The binder covers a mixed surface on a bacterial HNH endonuclease, where several helices, the strands of a sheet and nearby loops present both nonpolar and charged side chains. All structures and binding effects here are computed, and none has been tested by experiment.

Target sequence: MDFKISRSSRQCSVCSRRFDDGEKFHVGLMSRPREDGVFDRVDICRSCWDRQGPGNVAAHWVSQFSREKKHAIFDPDFLWSVFHKCRPGAEAEAAASVQELSAADRARFAYVAALGLVRMKQLKSKNTRRTARGEFMMLETSGRREKDRQRFEILSVAMTDDEMQAIQDRLAELA

The starting binder, a 63-residue miniprotein, has no reliably modeled position on the target: SNEEGLKKFIALSVTVMMVLLEDKEKELFEKLKKIKKKLEEGKEPISEIMEEFVDVKNEFKNR

The two are predicted to dock like this:
């Protein structure tokens, strides 16, 4: 059973006012009556929350709006850290946090980090290699001399657009 | 149940931040471990656990 939460917005779900940078606001998760594991996220400014209260939400908390979400998508050091810890290797074996992730989740995070690094031109996707165990993406660092380039091979992971976006949103909000 | 699914979703988000911080911010990493343990034990409301997680995120962003 897949678990889904809708995307955050830049505005109050009640009054439609756009949040200011640094503004604290309330987040609520509303259950859908006929869809187990699916929640609608509502973002509610303080004044609207004070008038209405939490209502019947499954969970709620205070968050802080940030106009610039450049930590995960636009911070290559963050993407490299996720990539190296989630792909197979010595760094993954040494990281206690990796042992708490399923192999499937590790593969998902490594793949999304790699795509981000390719978008930032820190990795180049060379070819794919198909095997009985799946499709592998062949990656190479950007170096002027071939001897300075590192090469990686990671499993390509089939994801829906919603799954991809959810992982990218987590990465963007955490850094 | 919806509560169990929500706990797993939040635990995944906490674990992603643990991956980021393990080699960089040992104190914040340990706070995240405690938060994840609270989620797994199920003794505290999810809303309170989320407040703790947001506090860790903000502390990291502010340094």
């Amino acid at each position: 059973m897949d678990f889904k939460i809708s995307r955050s917005s830049r505005q109050c779900s009640v009054c439609s006012r756009r949040f200011d940078d640094g503004e604290k606001f309330h987040v609520g998760l509303m259950s859908r009556p006929r869809e187990d594991g699916v929640f609608d996220r509502v973002d509610i400014c303080r004044s609207c929350w004070d008038r209405q209260g939490p209502g019947n939400v499954a969970a709620h908390w205070v968050s802080q709006f940030s106009r610039e979400k450049k930590h995960a998508i636009f911070d290559p050091d963050f993407l490299w850290s996720v990539f190296h810890k989630c792909r197979p290797g010595a760094e993954a074996e040494a990281a206690a946090s990796v042992q708490e992730l399923s192999a499937a989740d590790r593969a998902r995070f490594a793949y999304v980090a790699a795509l981000g690094l390719v978008r930032m031109k820190q990795l180049k996707s060379k070819n794919t290699r198909r095997t009985a165990r799946g499709e592998f993406m062949m990656l190479e660092t950007s170096g002027r001399r071939e001897k300075d380039r590192q090469r990686f091979e990671i499993l390509s992971v089939a994801m829906t657009d919603d799954e991809m976006q959810a992982i990218q949103d987590r990465l963007a909000e955490l850094a | 149940s919806n509560e169990e699914g929500l706990k797993k979703f939040i635990a995944l988000s906490v674990t992603v931040m643990m991956v980021l911080l393990e080699d960089k911010e040992k104190e914040l990493f340990e706070k995240l471990k405690k938060i994840k343990k609270k989620l797994e034990e199920g003794k505290e409301p999810i809303s309170e656990i989320m407040e703790e997680f947001v506090d860790v995120k903000n502390e990291f962003k502010n340094r």

## Trial 1: Positions 6 and 47

What happens with Leu6 to Arg in the binder's first helix and Ser47 to Tyr in its third? The pair is predicted to be harmful. Neither version docks convincingly, so contacts cannot explain why.

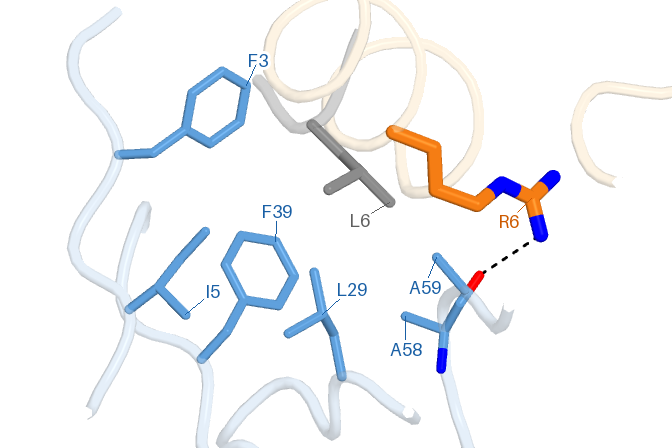
Leu6 to Arg near target Phe39 and Ala58, with the old side chain gray, the new one orange and target residues blue. Here and below, any dashes link polar atoms that lie close in one sampled model; a bond that most other predictions lack is treated as absent in the text.

## Trial 2: Positions 2, 16 and 54

How about Asn2 to Leu, Val16 to Tyr and Val54 to Met? This variant scores below the start. Its placement is also uncertain, leaving no interface to interpret.

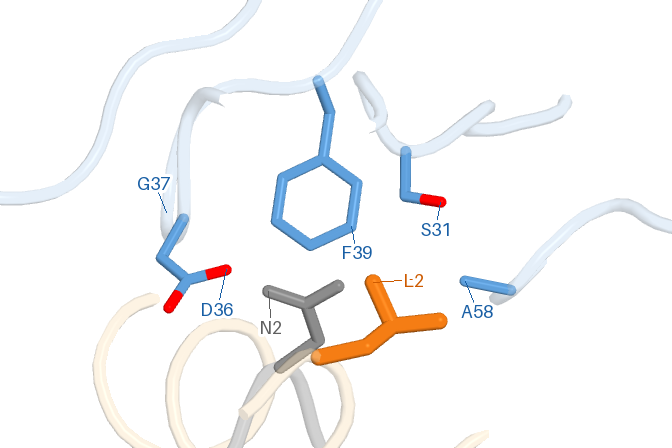
Asn2 to Leu, with target Asp36, Gly37 and Phe39.

## Trial 3: Positions 22, 47 and 57

What do Glu22 to Tyr, in a loop, and Ser47 to Leu and Lys57 to Gln, in the third helix, do together? Predicted affinity rises sharply, making this the best design so far. A credible complex appears: Tyr22 lies against the target's Lys85 and Val98, Leu47 against its Phe39, and Gln57 against its Leu174. Shedding charges and adding nonpolar surface may help, though no single swap can claim the credit.

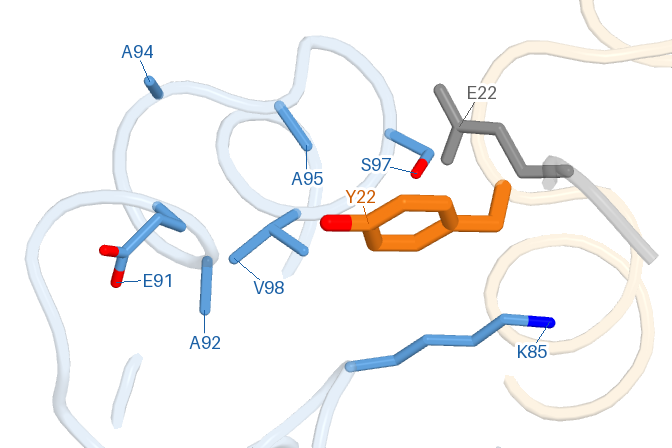
Glu22 to Tyr, with target Lys85 and Val98.

## Trial 4: Positions 8 and 22

Now what about Lys8 to Trp with Tyr22 to Phe? They are predicted to be very damaging. Lys8 had touched the target's Met1, and Tyr22 its Lys85 and Val98, but the binder now has no dependable placement. Either the added bulk or the missing hydroxyl could be responsible.

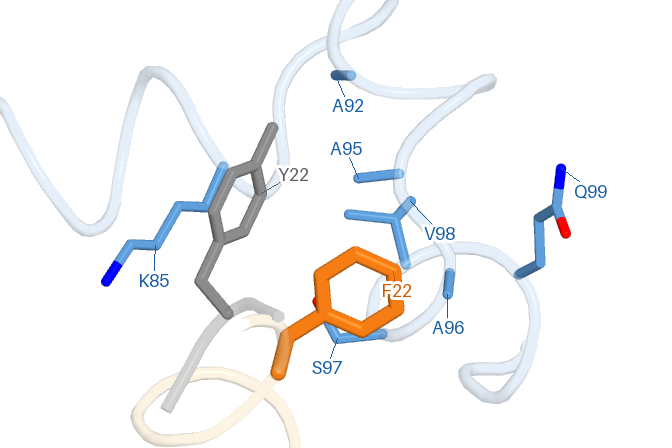
Tyr22 to Phe, overlaid on the earlier pose, with target Lys85 and Val98.

## Trial 5: Positions 16, 29 and 54

Where do Val16 to Phe, Phe29 to Thr and Val54 to Gln lead? Far below the best design so far. The binder shifts, and Phe16 reaches the target's Ile167 but loses its Arg170 and Leu174. In the second helix, Thr29 gives up the ring's contacts with target Ser97 and Glu100. Gln54 trades target Trp61 for a hydrogen bond to the backbone of target Val62, apparently too little compensation.

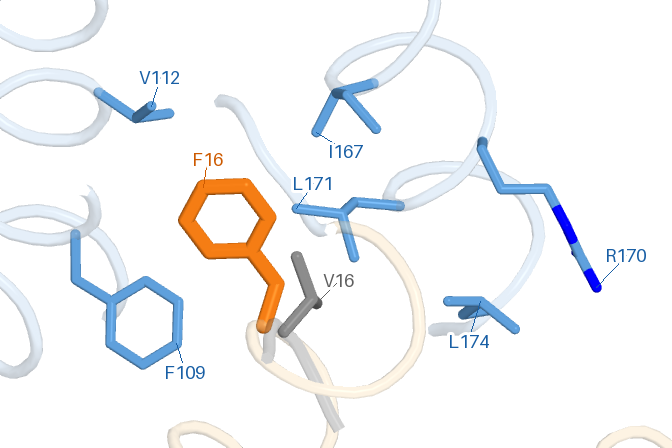
Val16 to Phe, with target Phe109, Ile167 and Leu171.

## Trial 6: Positions 5 and 18

What follows from Gly5 to Ala and Met18 to Phe, both in the first helix? The pair is predicted to be helpful and is carried forward. Where glycine only grazed the target, Ala5 meets its Phe3 and Gly37. Phe18 keeps methionine's contact with target Leu101, adds Ser97 and Glu100, and hydrogen-bonds to that serine through its own backbone. Fuller packing may explain the gain, as may alanine's preference for helices.

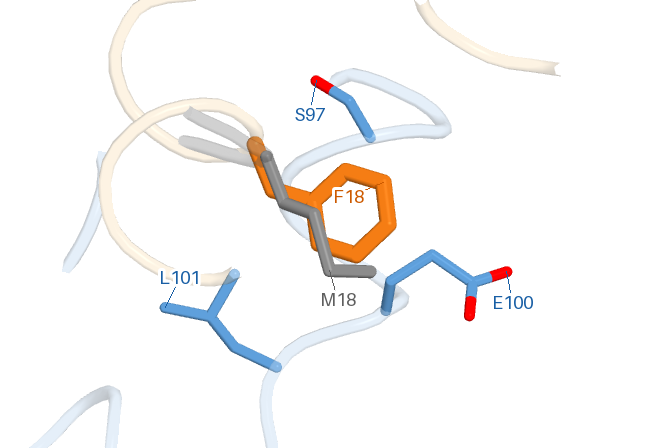
Met18 to Phe, with target Ser97, Glu100 and Leu101.

## Trial 7: Positions 2, 8 and 13

How does the binder take Asn2 to Gln, Lys8 to Arg and Ser13 to Phe? Predicted affinity falls steeply, and docking becomes uncertain. The original residues all made polar links to the target: Asn2 to Asp36 and Gly37, Lys8 a salt bridge to Asp2, and Ser13 to Arg170. Phenylalanine cannot replace serine's hydrogen bond, and the longer side chains may misplace the others.

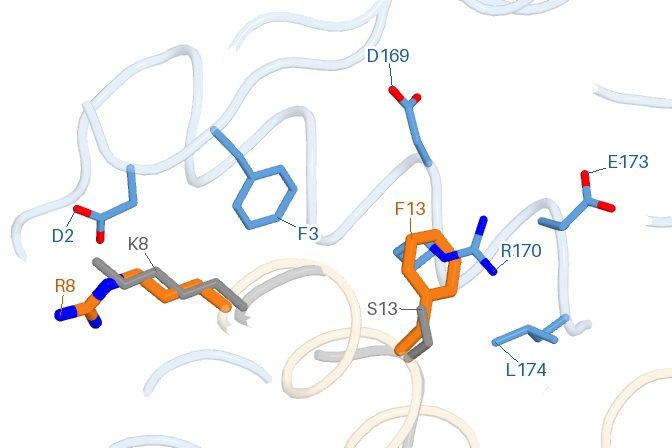
Ser13 to Phe and Lys8 to Arg, overlaid on the earlier pose, with target Asp2 and Arg170.

## Trial 8: Position 15

What does Thr15 to Ala do alone? It is predicted to be harmless, with no clear gain, and is not kept. Alanine still touches the target's Phe109 but loses its Leu101 and Asp105, suggesting those lost contacts contribute little.

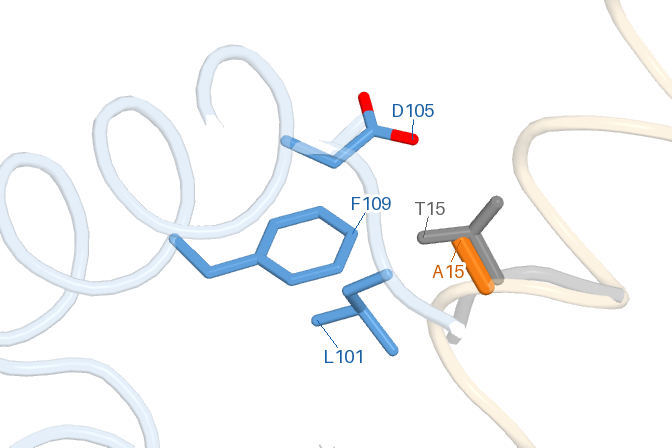
Thr15 to Ala, with target Leu101, Asp105 and Phe109.

## Trial 9: Positions 12, 20 and 47

And Leu12 to Ile, Leu20 to Gln and Leu47 to Phe? The variant scores about level with the best design so far, which stays. Ile12 preserves nonpolar packing on the target's Ile167 and Arg170. Gln20 stays on target Phe78 and exchanges packing on target Leu174 for a hydrogen bond to its backbone. Leu47 was by now only skimming the target, so Phe47's lack of contact probably costs little.

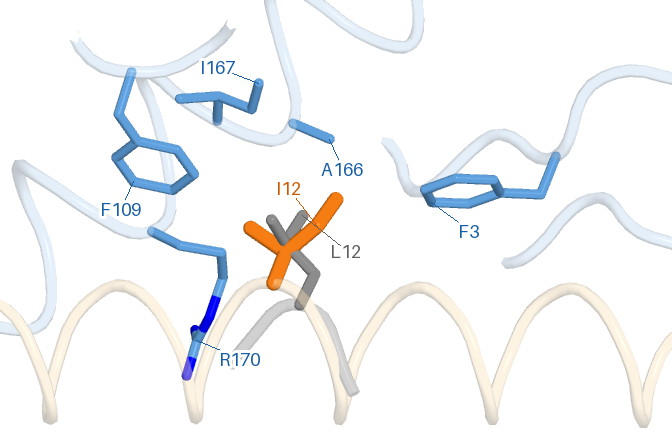
Leu12 to Ile, with target Phe3, Ile167 and Arg170.

## Trial 10: Positions 9 and 61

What comes of Phe9 to Met and Lys61 to Asp? A large drop in predicted affinity. Met9 retains the target's Phe3 and Ile5 but loses its Leu29, Trp61 and Arg170. Near the binder's end, Asp61 forfeits lysine's hydrogen bonds and its salt bridge to target Glu173. Both the missing ring and an acid near another acid are plausible costs.

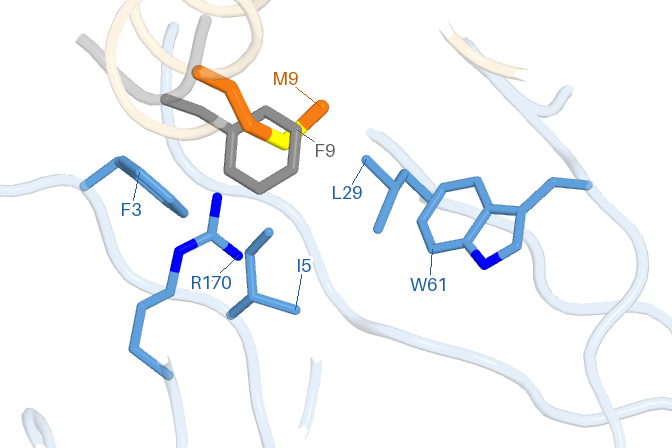
Phe9 to Met, with target Ile5, Leu29, Trp61 and Arg170.

## Trial 11: Positions 5, 18 and 23

How do Ala5 to Leu, Phe18 to Ile and Asp23 to Phe fare? They are predicted to be severely harmful, and no trustworthy complex remains. Leucine may crowd the target's Phe3 and Gly37, where alanine fitted, while isoleucine may not cover its Ser97, Glu100 and Leu101 as the ring did. Asp23 had only brushed target Ala95.

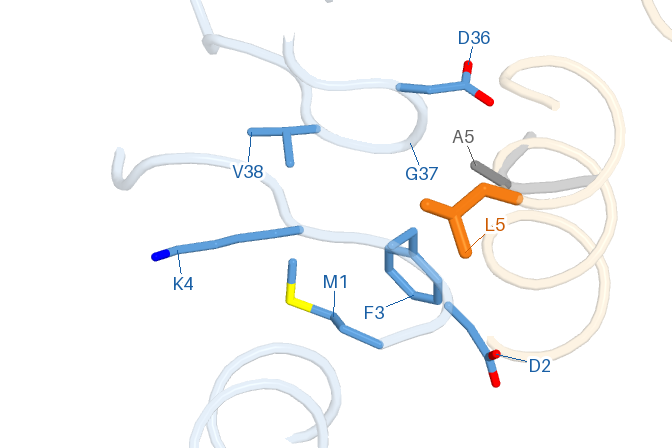
Ala5 to Leu, overlaid on the earlier pose, with target Phe3 and Gly37.

## Trial 12: Positions 15, 16 and 19

What if the first helix takes Thr15 to Phe, Val16 to Phe and Val19 to Leu? The result scores far below the best design so far. Both rings find target contacts, but Leu19 keeps only the target's Val82, losing its Lys85, Cys86 and Leu101. The binder's Leu12 also leaves target Ala166, Ile167 and Arg170. The added bulk may prop the helix away from the surface.

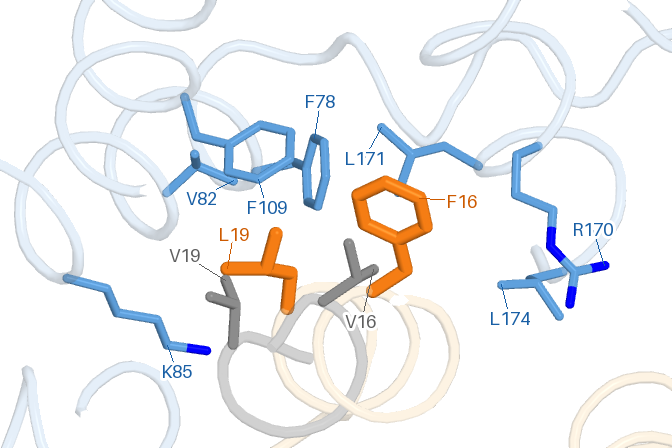
Val16 to Phe and Val19 to Leu, with target Val82, Phe109 and Leu174.

## Trial 13: Positions 12, 21 and 29

What is the effect of Leu12 to Gln, Leu21 to Gln and Phe29 to Thr? Predicted affinity falls. Gln12 loses the target's Ile167, Gln21 leaves its Ser97 while gaining a backbone hydrogen bond to its Lys85, and Thr29 again makes no lasting contact. Reduced nonpolar packing is a likely cause.

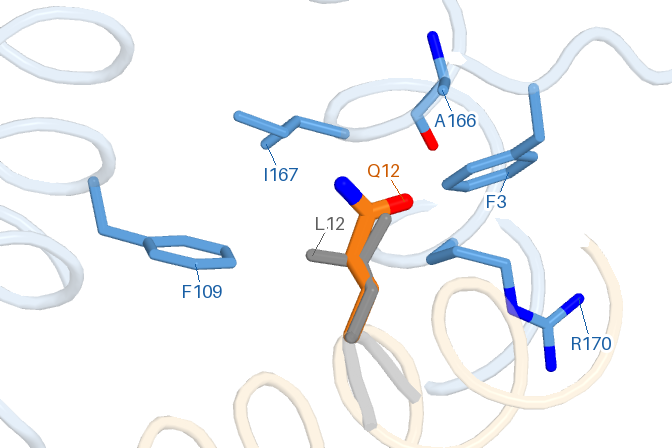
Leu12 to Gln, with target Ala166, Ile167 and Arg170.

## Trial 14: Positions 13 and 61

What about Ser13 to Trp with Lys61 to Arg? This pair is predicted to be strongly damaging. Trp13 rests on the target's Trp61 and Arg170 but lacks serine's hydrogen bond. Arg61 bonds to the target backbone at Gln64 and Glu173, without lysine's salt bridge. The whole binder moves, perhaps to accommodate the tryptophan.

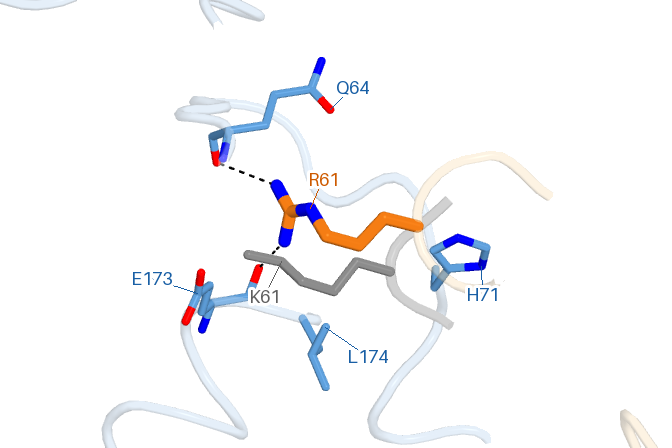
Lys61 to Arg, with the old binder overlaid on the new pose, near target Gln64 and Glu173.

## Trial 15: Position 61

What does Lys61 to Met do by itself? It is predicted to be advantageous and joins the best design so far. Methionine keeps the packing on target Leu174 while giving up hydrogen bonds to target Val62 and Ser63 and the salt bridge to target Glu173. Lost contacts do not explain a gain, but those bonds may not have repaid the cost of drawing a charge out of water.

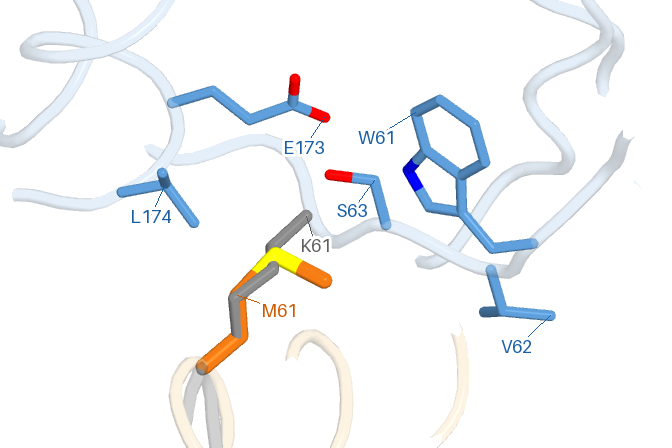
Lys61 to Met, with target Ser63, Glu173 and Leu174.

## Trial 16: Positions 9, 21 and 47

Where do Phe9 to Trp, Leu21 to Ile and Leu47 to Ser leave us? They are predicted to be tolerated, without improvement, and are not adopted. Trp9 holds the target's Ile5, Leu29, Trp61 and Arg170 and adds its Phe3, so a larger ring seems to fit. Ile21 loses target Ser97 but keeps a backbone bond to target Lys85, and Ser47 gives up only a glancing contact.

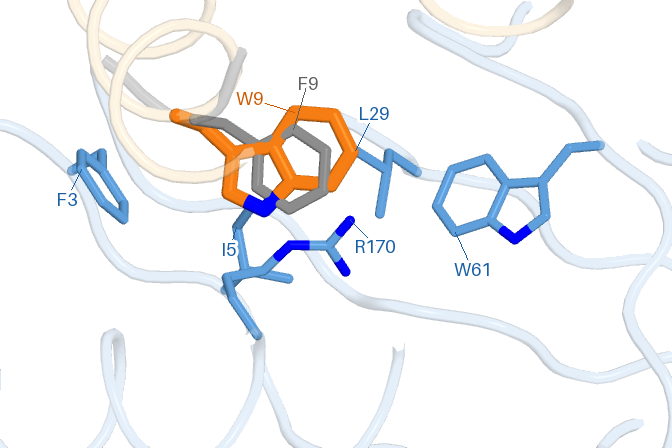
Phe9 to Trp, with target Phe3, Leu29, Trp61 and Arg170.

## Trial 17: Positions 2, 12 and 57

What happens with Asn2 to Glu, Leu12 to Asp and Gln57 to Tyr? Predicted affinity plunges, and the binder's position becomes unreliable. On the earlier interface, Glu2 would approach the target's acidic Asp36, and Asp12 would bring charge against its nonpolar Phe109 and Ile167. Tyr57 may also sacrifice glutamine's hydrogen bond to target Arg170.

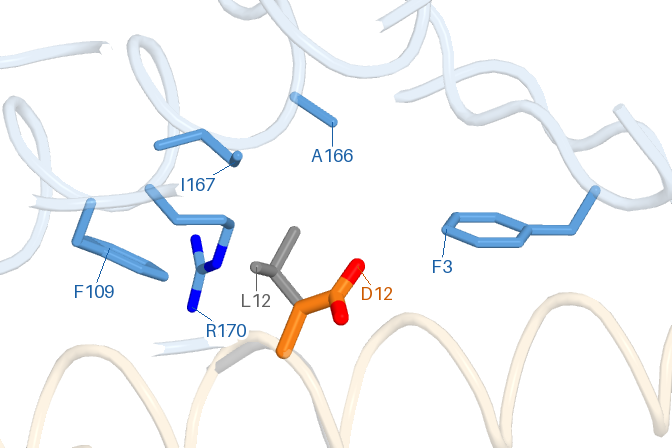
Leu12 to Asp, overlaid on the earlier pose, with target Phe109 and Ile167.

## What the target favors

The overall best comes from trial 15 and carries Ala5, Phe18, Tyr22, Leu47, Gln57 and Met61. It has a confidently modeled interface and scores far above the start: SNEEALKKFIALSVTVMFVLLYDKEKELFEKLKKIKKKLEEGKEPILEIMEEFVDVQNEFMNR

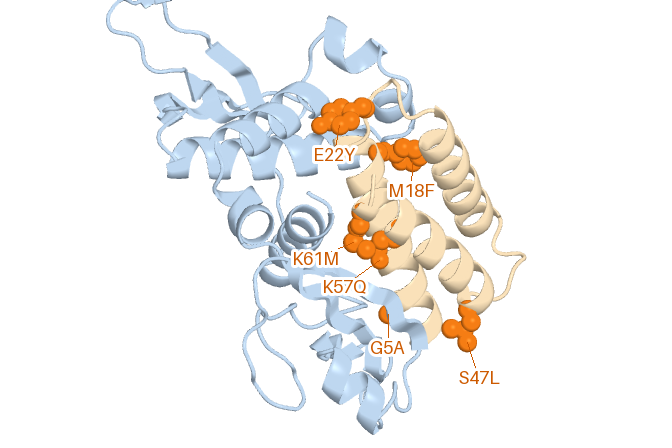
The final complex, with the target pale blue, the binder pale orange and side chains that differ from the start as orange spheres.

Most swaps came in groups, so preferences at single positions are largely inferred. The predictions favor a first helix with closely fitted nonpolar side chains. That means an aromatic ring at binder position 9 against target Leu29 and Trp61, leucine or isoleucine at 12 against target Ile167, and compact valines at 16 and 19 around target Phe109. Phenylalanines at 18 and 29 cover target Ser97 and Glu100, while a small alanine suits 5.

The favored polar links are binder Asn2 to target Asp36 and Gly37, binder Lys8 to target Asp2, and binder Ser13 and Gln57 to target Arg170. At binder position 61, methionine beside target Leu174 is preferred to lysine. Position 15 accepts alanine and 47 appears permissive. Tyr22 is worth retaining cautiously, although it makes no steady contact in the final model.

The predictions argue against extra bulk at binder positions 5, 13, 16 and 19, losing the rings at 9, 18 and 29, polar side chains at 12, and acids at 2 or 61.